Engineer: Which surface of the target does this binder cover?

Analyst: The target is thioredoxin, and the surface in question spans several loops and the side of a helix. The binder is a nanobody. Every structure and binding outcome here is a computed prediction rather than a measurement.

Engineer: The target sequence is: MKVTVQLFTAKWCGPCKIYKPLVRKLMKDSNAKFEEFDADEDDEAFRKLNVKNVPTLIVFNDGVQAASVIGAVRKAELLDKLGEWHVFDDS

The starting nanobody, numbered sequentially rather than by an antibody scheme, is: EVQLVESGGGLVQAGESLRLSCAASGSIDSDYFVGWYRQPPGKQREGVAAIFSNGIAHYAESVKGRFAISKANAKNTVYLQMNSLRPEDTAVYYCKVLDRRATYWGQGTQVTVSS

This is the structural model for those sequences.
């Protein structure tokens, strides 16, 4: 199963400034593909995936959207959700 | 088609206030966010404030506590209240709307803050 994680942020978003480094650190411990998109540079990605809020994290399994986290959540909650969505599974 | 028109810019003294308006001249199906950006002289355009579909506003650190973004849906208008203006707030201010179909930018309105 191929897992992809996409993180949507904006440069001037306060919560994103803290959340970006947190997510990047967690994704270093994962074999999942990790992509980042910015509201000022990647308007099409926001429209295609109907991303209306930042920060937003979306998880895909084999190219199909499986889950999303809207808004910044605490590290413990984020780890729990990513584990439930197989982000840290061996692939 | 949607056109965005900014207004309310001008020349003010440091410490004064201005209110910018951004009026949409067409129907917007769904706005993903609306935001204000500015381009200071000789610098790149930078984000100032945005309000997303959930109503939560975000601000650049340099304007927090001084600027407030708001949206009047019934008027298809977005506002930027700028208080305690400083010379470094001098810029052309643009509004941006990202909706389902496209990205829309206004023409810009000049704000000049003298000391």
């Amino acid at each position: 199963m191929k897992v992809t994680v996409q993180l949507f942020t904006a440069k001037w978003c306060g919560p994103c400034k803290i959340y970006k480094p947190l997510v990047r650190k967690l994704m270093k411990d994962s074999n999942a593909k990790f992509e980042e998109f910015d509201a000022d540079e990647d308007d099409e990605a926001f429209r295609k995936l109907n991303v209306k809020n930042v920060p937003t994290l979306i998880v895909f399994n084999d190219g199909v959207q499986a889950a999303s986290v809207i808004g910044a959540v605490r590290k413990a909650e984020l780890l729990d959700k990513l584990g439930e969505w197989h982000v840290f599974d061996d692939s | 088609e949607v056109q965005l028109v900014e207004s309310g810019g001008g020349l003010v003294q440091a410490g004064e206030s201005l209110r910018l308006s951004c009026a949409a001249s067409g129907s917007i199906d769904s706005d993903y966010f609306v935001g204000w950006y500015r381009q200071p002289p000789g610098k790149q355009r930078e984000g100032v404030a945005a309000i997303f579909s959930n109503g939560i506003a975000h601000y650049a650190e340099s304007v927090k506590g001084r600027f407030a973004i708001s949206k009047a849906n019934a008027k298809n208008t977005v506002y930027l209240q700028m208080n305690s203006l400083r010379p470094e707030d001098t810029a052309v201010y643009y509004c941006k709307v990202l909706d389902r179909r496209a990205t829309y930018w206004g023409q810009g309105t000049q704000v000049t803050v003298s000391s």

If F52→L + H58→Q + Y59→L were made in its CDR2, would binding suffer?

Analyst: Yes, predicted binding suffers. Neither this candidate nor the start has a reliable placement on the target, so contacts cannot explain the difference. The start remains the running best.

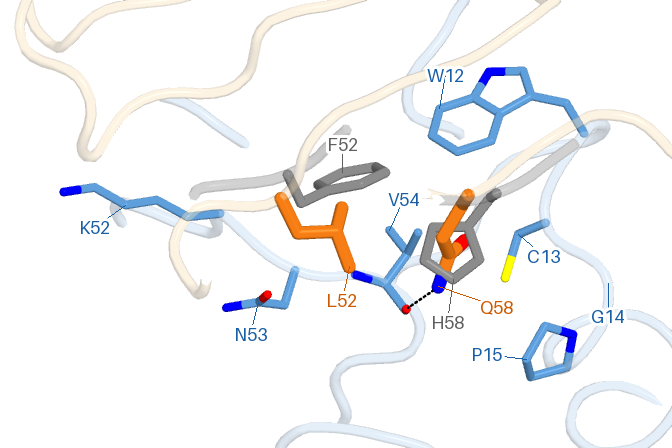
Binder H58→Q and F52→L near target W12, K52 and V54, with old side chains gray, new ones orange and target residues blue. Here and below, any dashes link polar atoms that lie close in one sampled model; the text counts only contacts that most of the models share.

Engineer: If the binder carried Y32→I + N54→G + R100→L, one mutation in each CDR, would binding get stronger?

Analyst: Yes, it is predicted to strengthen, and a defined pose appears. Binder I32 rests against target R47 and binder L100 against target N50, while G54 grazes target K52 and N53. The compact isoleucine may fit along arginine's hydrocarbon stem better than tyrosine does, but no mutation is isolated here. All three enter the running best.

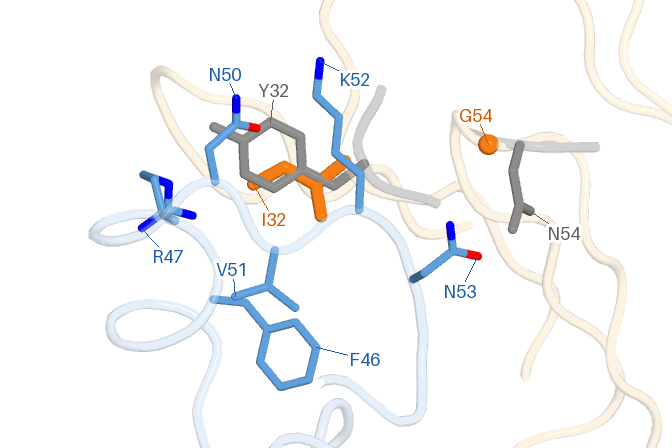
Binder Y32→I and N54→G near target R47, N50, K52 and N53.

Engineer: Is the I32→Y + L98→G version a better binder than the running best?

Analyst: No, it is predicted to be far poorer, with no dependable pose. It replaces the isoleucine beside target R47 and strips away the CDR3 leucine lying against target D43 and F46. Both mutations plausibly loosen the packing on the helix.

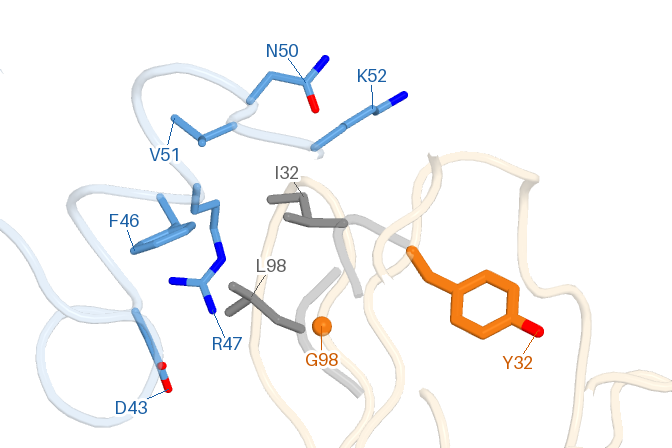
Binder I32→Y and L98→G, laid onto the earlier pose, near target D43, F46 and R47.

Engineer: Estimate whether S53→I + T103→Y improves, impairs or maintains binding.

Analyst: It likely impairs binding severely, and the modelled placement becomes uncertain. In the running best, S53 touches target K52, and T103 in CDR3 hydrogen-bonds to target D43 and R47. Tyrosine also has a hydroxyl, but probably holds it too far out to replace threonine's.

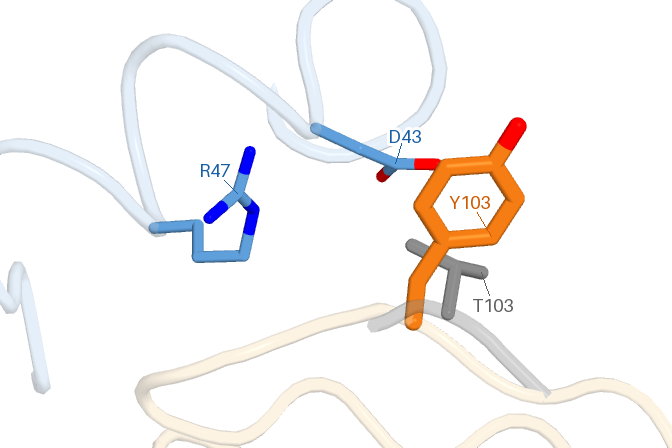
Binder T103→Y near target D43 and R47.

Engineer: If I32→Y + I56→T + L100→R were made, would binding suffer?

Analyst: Yes, predicted binding suffers greatly, and no clear pose survives. The candidate changes the side chains resting on target R47 and N50, along with binder I56, which only brushes target N53. Exchanging aliphatic groups for more polar ones may cost packing, though the blame cannot be apportioned.

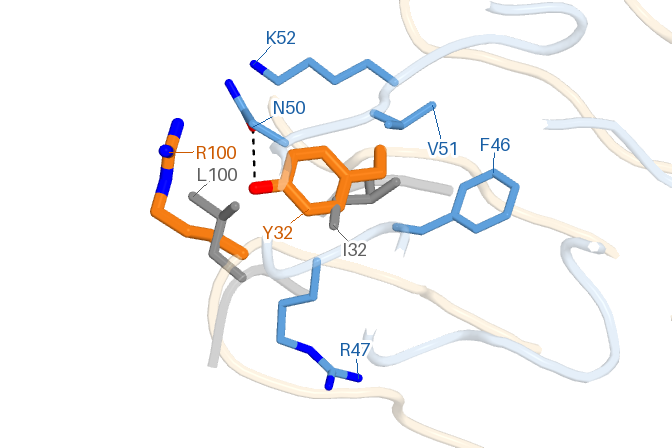
Binder I32→Y and L100→R near target R47, N50 and K52.

Engineer: With F33→W + T103→S, would binding get stronger?

Analyst: No, it is expected to weaken, and the pose is unresolved. Binder F33 in CDR1 sits against target A39, where a larger ring may not fit. Serine keeps the hydroxyl of binder T103 but lacks its methyl, which may help seat it against target D43.

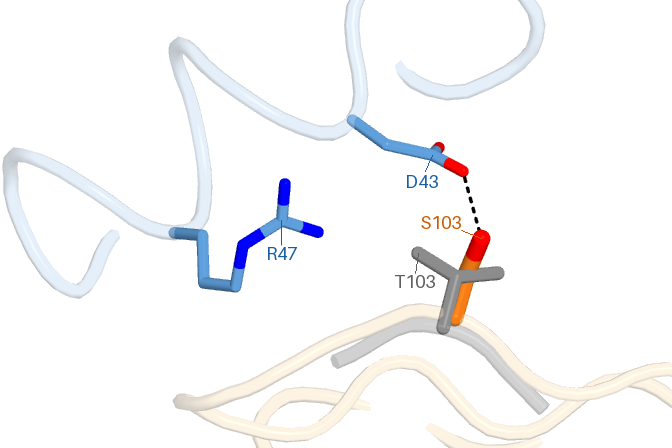
Binder T103→S near target D43 and R47.

Engineer: Does D31→N + F52→Y + L98→Y make a better binder than the running best?

Analyst: No, a much poorer one by prediction, without a trustworthy placement. Binder D31 has no steady partner, but F52 nestles among target W12, F46, K52, N53 and V54. An added hydroxyl could be hard to bury there, and a tyrosine replacing binder L98 could crowd target D43 and F46.

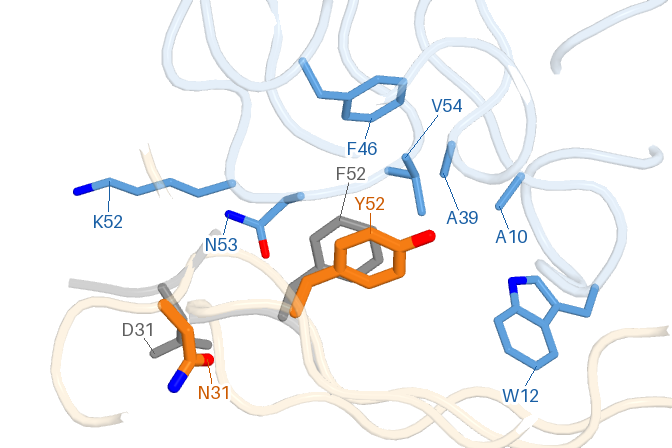
Binder F52→Y and D31→N, with target W12, F46, K52 and V54.

Engineer: What is your estimate for S53→F + R101→S + T103→S?

Analyst: It likely impairs binding heavily, with the computed pose left in doubt. Binder R101 only skims target R47, so the stronger suspects are the bulky ring introduced beside target K52 and the trimmed threonine at target D43 and R47.

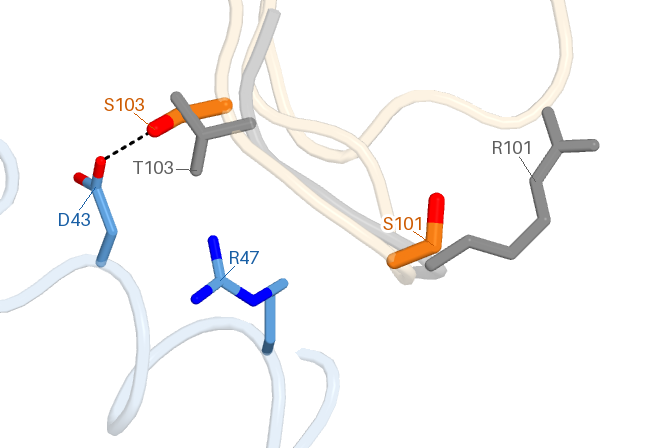
Binder T103→S and R101→S near target D43 and R47.

Engineer: Would binding suffer under S53→Y + D99→W?

Analyst: Yes, badly, according to the prediction, which finds no settled arrangement. Binder D99 hydrogen-bonds to target R47 through its backbone, a bond tryptophan could keep unless its bulk reshapes CDR3. Binder S53 again grows beside target K52, which may mean crowding, but it has never changed alone.

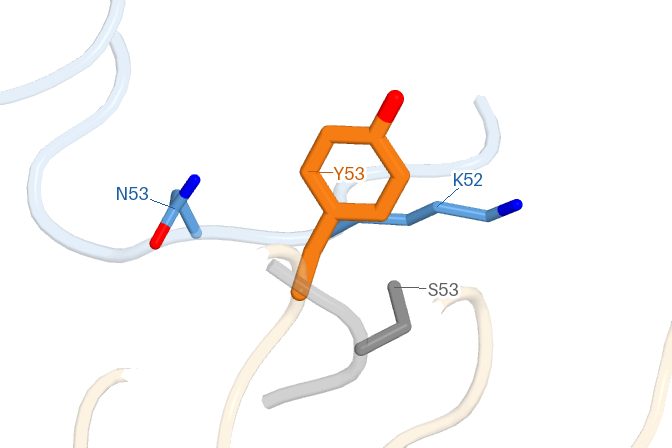
Binder S53→Y, laid onto the earlier pose, near target K52 and N53.

Engineer: If the binder carried just I56→A, would binding get stronger?

Analyst: Yes, predicted binding strengthens. Both side chains make only glancing contact with target N53, so that contact does not explain it. Less bulk might let CDR2 settle more comfortably. A56 joins the running best.

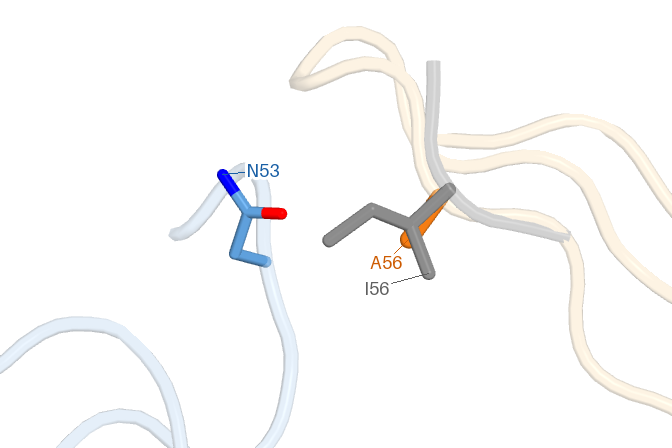
Binder I56→A near target N53.

Engineer: Is the F52→Y + L98→I version better than that running best?

Analyst: No, it is a far poorer binder in the prediction and cannot be placed reliably. The mutations look mild: a hydroxyl on the ring beside target W12 and V54, and a shifted branch point beside target D43 and F46. At least one of these sites appears to demand a close fit.

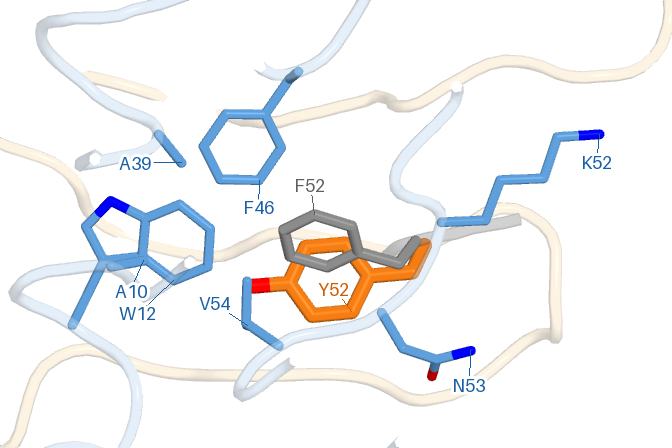
Binder F52→Y, laid onto the earlier pose, near target W12, F46 and V54.

Engineer: Estimate the effect of G54→D + H58→N + T103→S.

Analyst: A large impairment is predicted, and the pose becomes ambiguous. In the running best, G54 shares a backbone-to-backbone hydrogen bond with target K52, and H58 lies against target W12, C13 and V54. Aspartate may strain the turn, asparagine offers less packing surface than histidine, and serine again alters the residue bonded to target D43 and R47. Any could contribute.

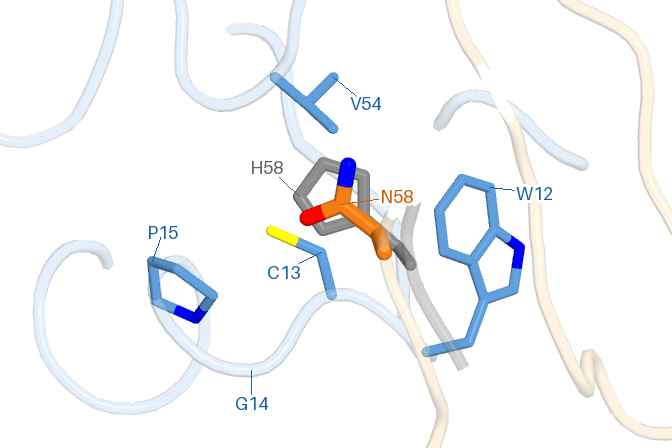
Binder H58→N near target W12, C13 and V54.

Engineer: If F33→W were made alone, would binding suffer?

Analyst: Yes, modelled binding suffers. Tryptophan still meets target A39, but binder F52 leaves target F46, binder S53 leaves target K52, and binder K96 loses its hydrogen bond to the backbone of target A39. The larger ring seems to keep its own contact by displacing others.

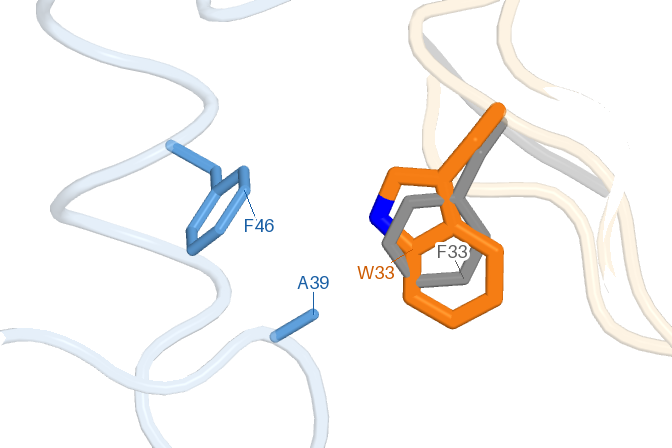
Binder F33→W near target A39 and F46.

Engineer: Would I32→Y + S53→G + A56→T strengthen binding?

Analyst: No, it is predicted to weaken sharply. Binder residue 32 shifts from target R47 to K52. The backbone bond to target K52 passes from binder G54 to G53, and binder T56 has no lasting contact. Binder F33 and F52 also lose target A39 and F46 respectively. Every return to tyrosine at 32 has fared badly, suggesting a poor fit, though always alongside other mutations.

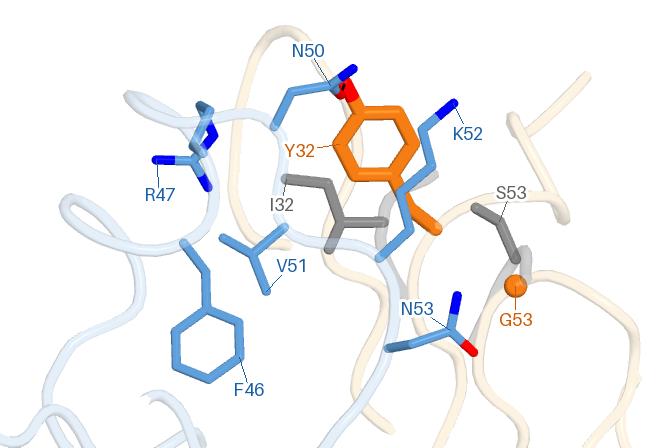
Binder I32→Y and S53→G near target R47, K52 and N53.

Engineer: Is G54→N + Y59→L + L100→R a better binder than the running best?

Analyst: Yes, it is predicted to be better, and all three mutations carry forward. Binder N54 hydrogen-bonds to the backbone of target K52 and also leans on that residue. Binder L59 grazes target W12 as tyrosine did, while R100 trades leucine's packing on target N50 for a light touch on R47.

Elsewhere, binder I32, F33 and F52 gain target N50, W12 and V51 respectively, while binder F52, S53 and H58 lose target F46, K52 and C13. The interface seems to reseat. Since binder positions 54 and 100 are back to their starting residues, the pose evidently needs neither glycine nor leucine there in this background.

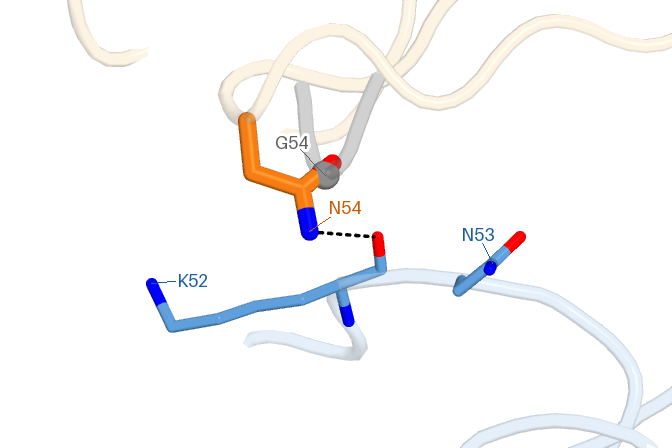
Binder G54→N near target K52 and N53.

Engineer: Does F33→W + R101→E improve, impair or maintain binding?

Analyst: It likely impairs predicted binding. Binder W33 retains target W12 and A39, and E101 skims target R47 as arginine did. However, binder F52 loses target V51, binder A56 loses target N53, and binder K96 again loses its bond to target A39. That echoes the lone tryptophan mutation and points toward ring size.

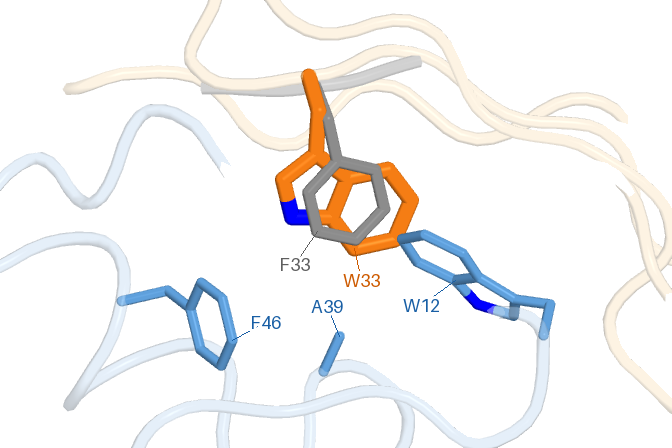
Binder F33→W near target W12, A39 and F46.

Engineer: If D31→Y + R101→E were made, would binding suffer?

Analyst: No, predicted binding actually improves, making this the running best. The contacts offer no explanation: binder position 31 has no steady partner either way, and 101 still only brushes target R47. Glutamate may suit that positive neighbor better than arginine does, but neither mutation is tested alone.

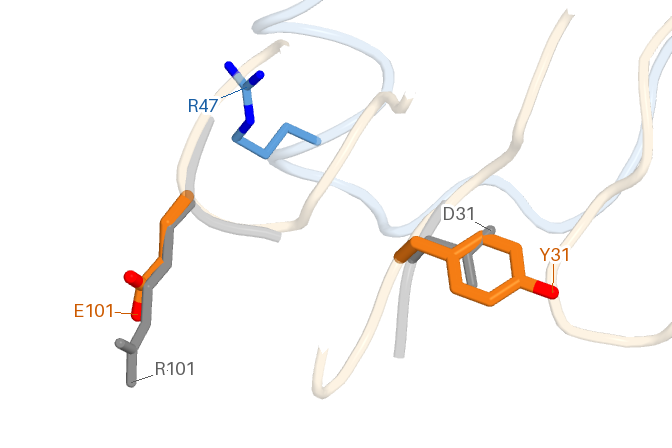
Binder R101→E and D31→Y, with target R47.

Engineer: If the binder carried F52→I + K96→R + A102→Y, would binding get stronger?

Analyst: No, it is expected to weaken greatly. Binder I52 keeps target W12 and N53 but gives up V51, K52 and V54. In CDR3, Y102 loses alanine's backbone bond to target R47, while R96 keeps lysine's interactions with target A39 and D43 and adds a salt bridge to D40.

Binder S53 now touches target K52 and takes over the bond to its backbone from binder N54. Binder A56 loses its packing, and H58 its hydrogen bond, with target N53. The extra salt bridge apparently cannot offset so much disruption.

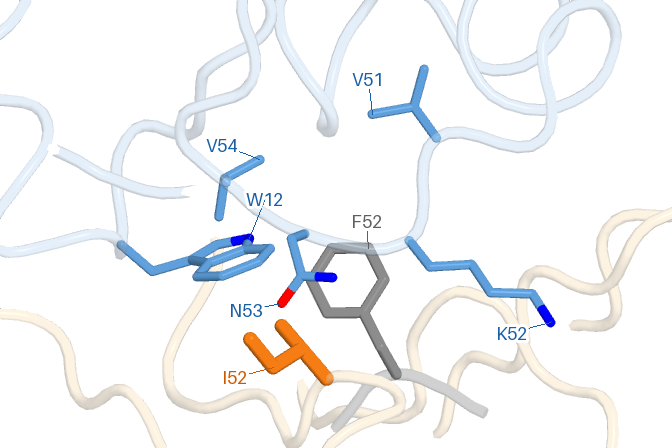
Binder F52→I near target W12, V51, K52, N53 and V54.

Engineer: Is the A56→T + A102→G version better than the running best?

Analyst: No, it is computed to be poorer. Binder T56 still meets target N53, and G102 keeps the backbone bond to target R47. Yet binder F52 loses target V51, and binder N54 and R100 lose their hydrogen bonds to target K52 and R47 respectively. Added bulk in CDR2 or added flexibility in CDR3 could be responsible.

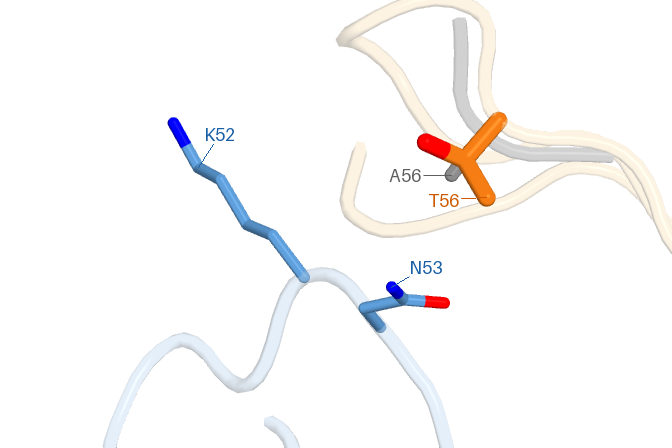
Binder A56→T near target K52 and N53.

Engineer: Which design is best overall?

Analyst: The one carrying D31→Y + Y32→I + I56→A + Y59→L + R101→E relative to the start. It is predicted to bind far better, with a confidently modelled interface.

Its sequence is: EVQLVESGGGLVQAGESLRLSCAASGSIDSYIFVGWYRQPPGKQREGVAAIFSNGAAHLAESVKGRFAISKANAKNTVYLQMNSLRPEDTAVYYCKVLDREATYWGQGTQVTVSS

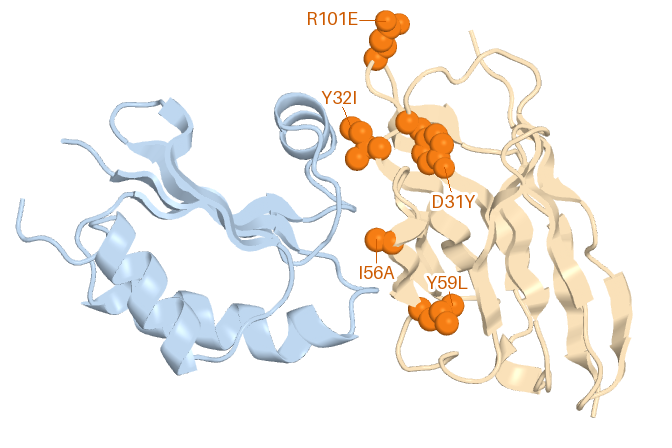
The whole final complex, with the target pale blue, the binder pale orange and side chains that differ from the start as orange spheres.

Engineer: What does this target want from a binder?

Analyst: Over the target's loops, the predictions favor moderately sized rings. Binder F33, F52 and H58 gather around target W12, helped by binder A50 and A60, with F52 also covering target V51 through V54. Framework Y37 hydrogen-bonds to target W12 and D40, binder N54 bonds to the backbone of target K52, and a small alanine at binder 56 suits target N53.

Along the helix, they favor aliphatic packing and well-placed polar groups: binder I32 on target R47, L98 on target D43 and F46, K96 paired with target D43, and T103 bonded to target D43 and R47. The CDR3 backbone at 99, 100 and 102 also holds target R47, so loop shape probably matters.

They disfavor tryptophan at binder 33 most directly. On evidence from combined mutations only, they also argue against tyrosine at 32, bulk at 53, and replacing binder F52, H58, L98 or T103, even with close chemical relatives.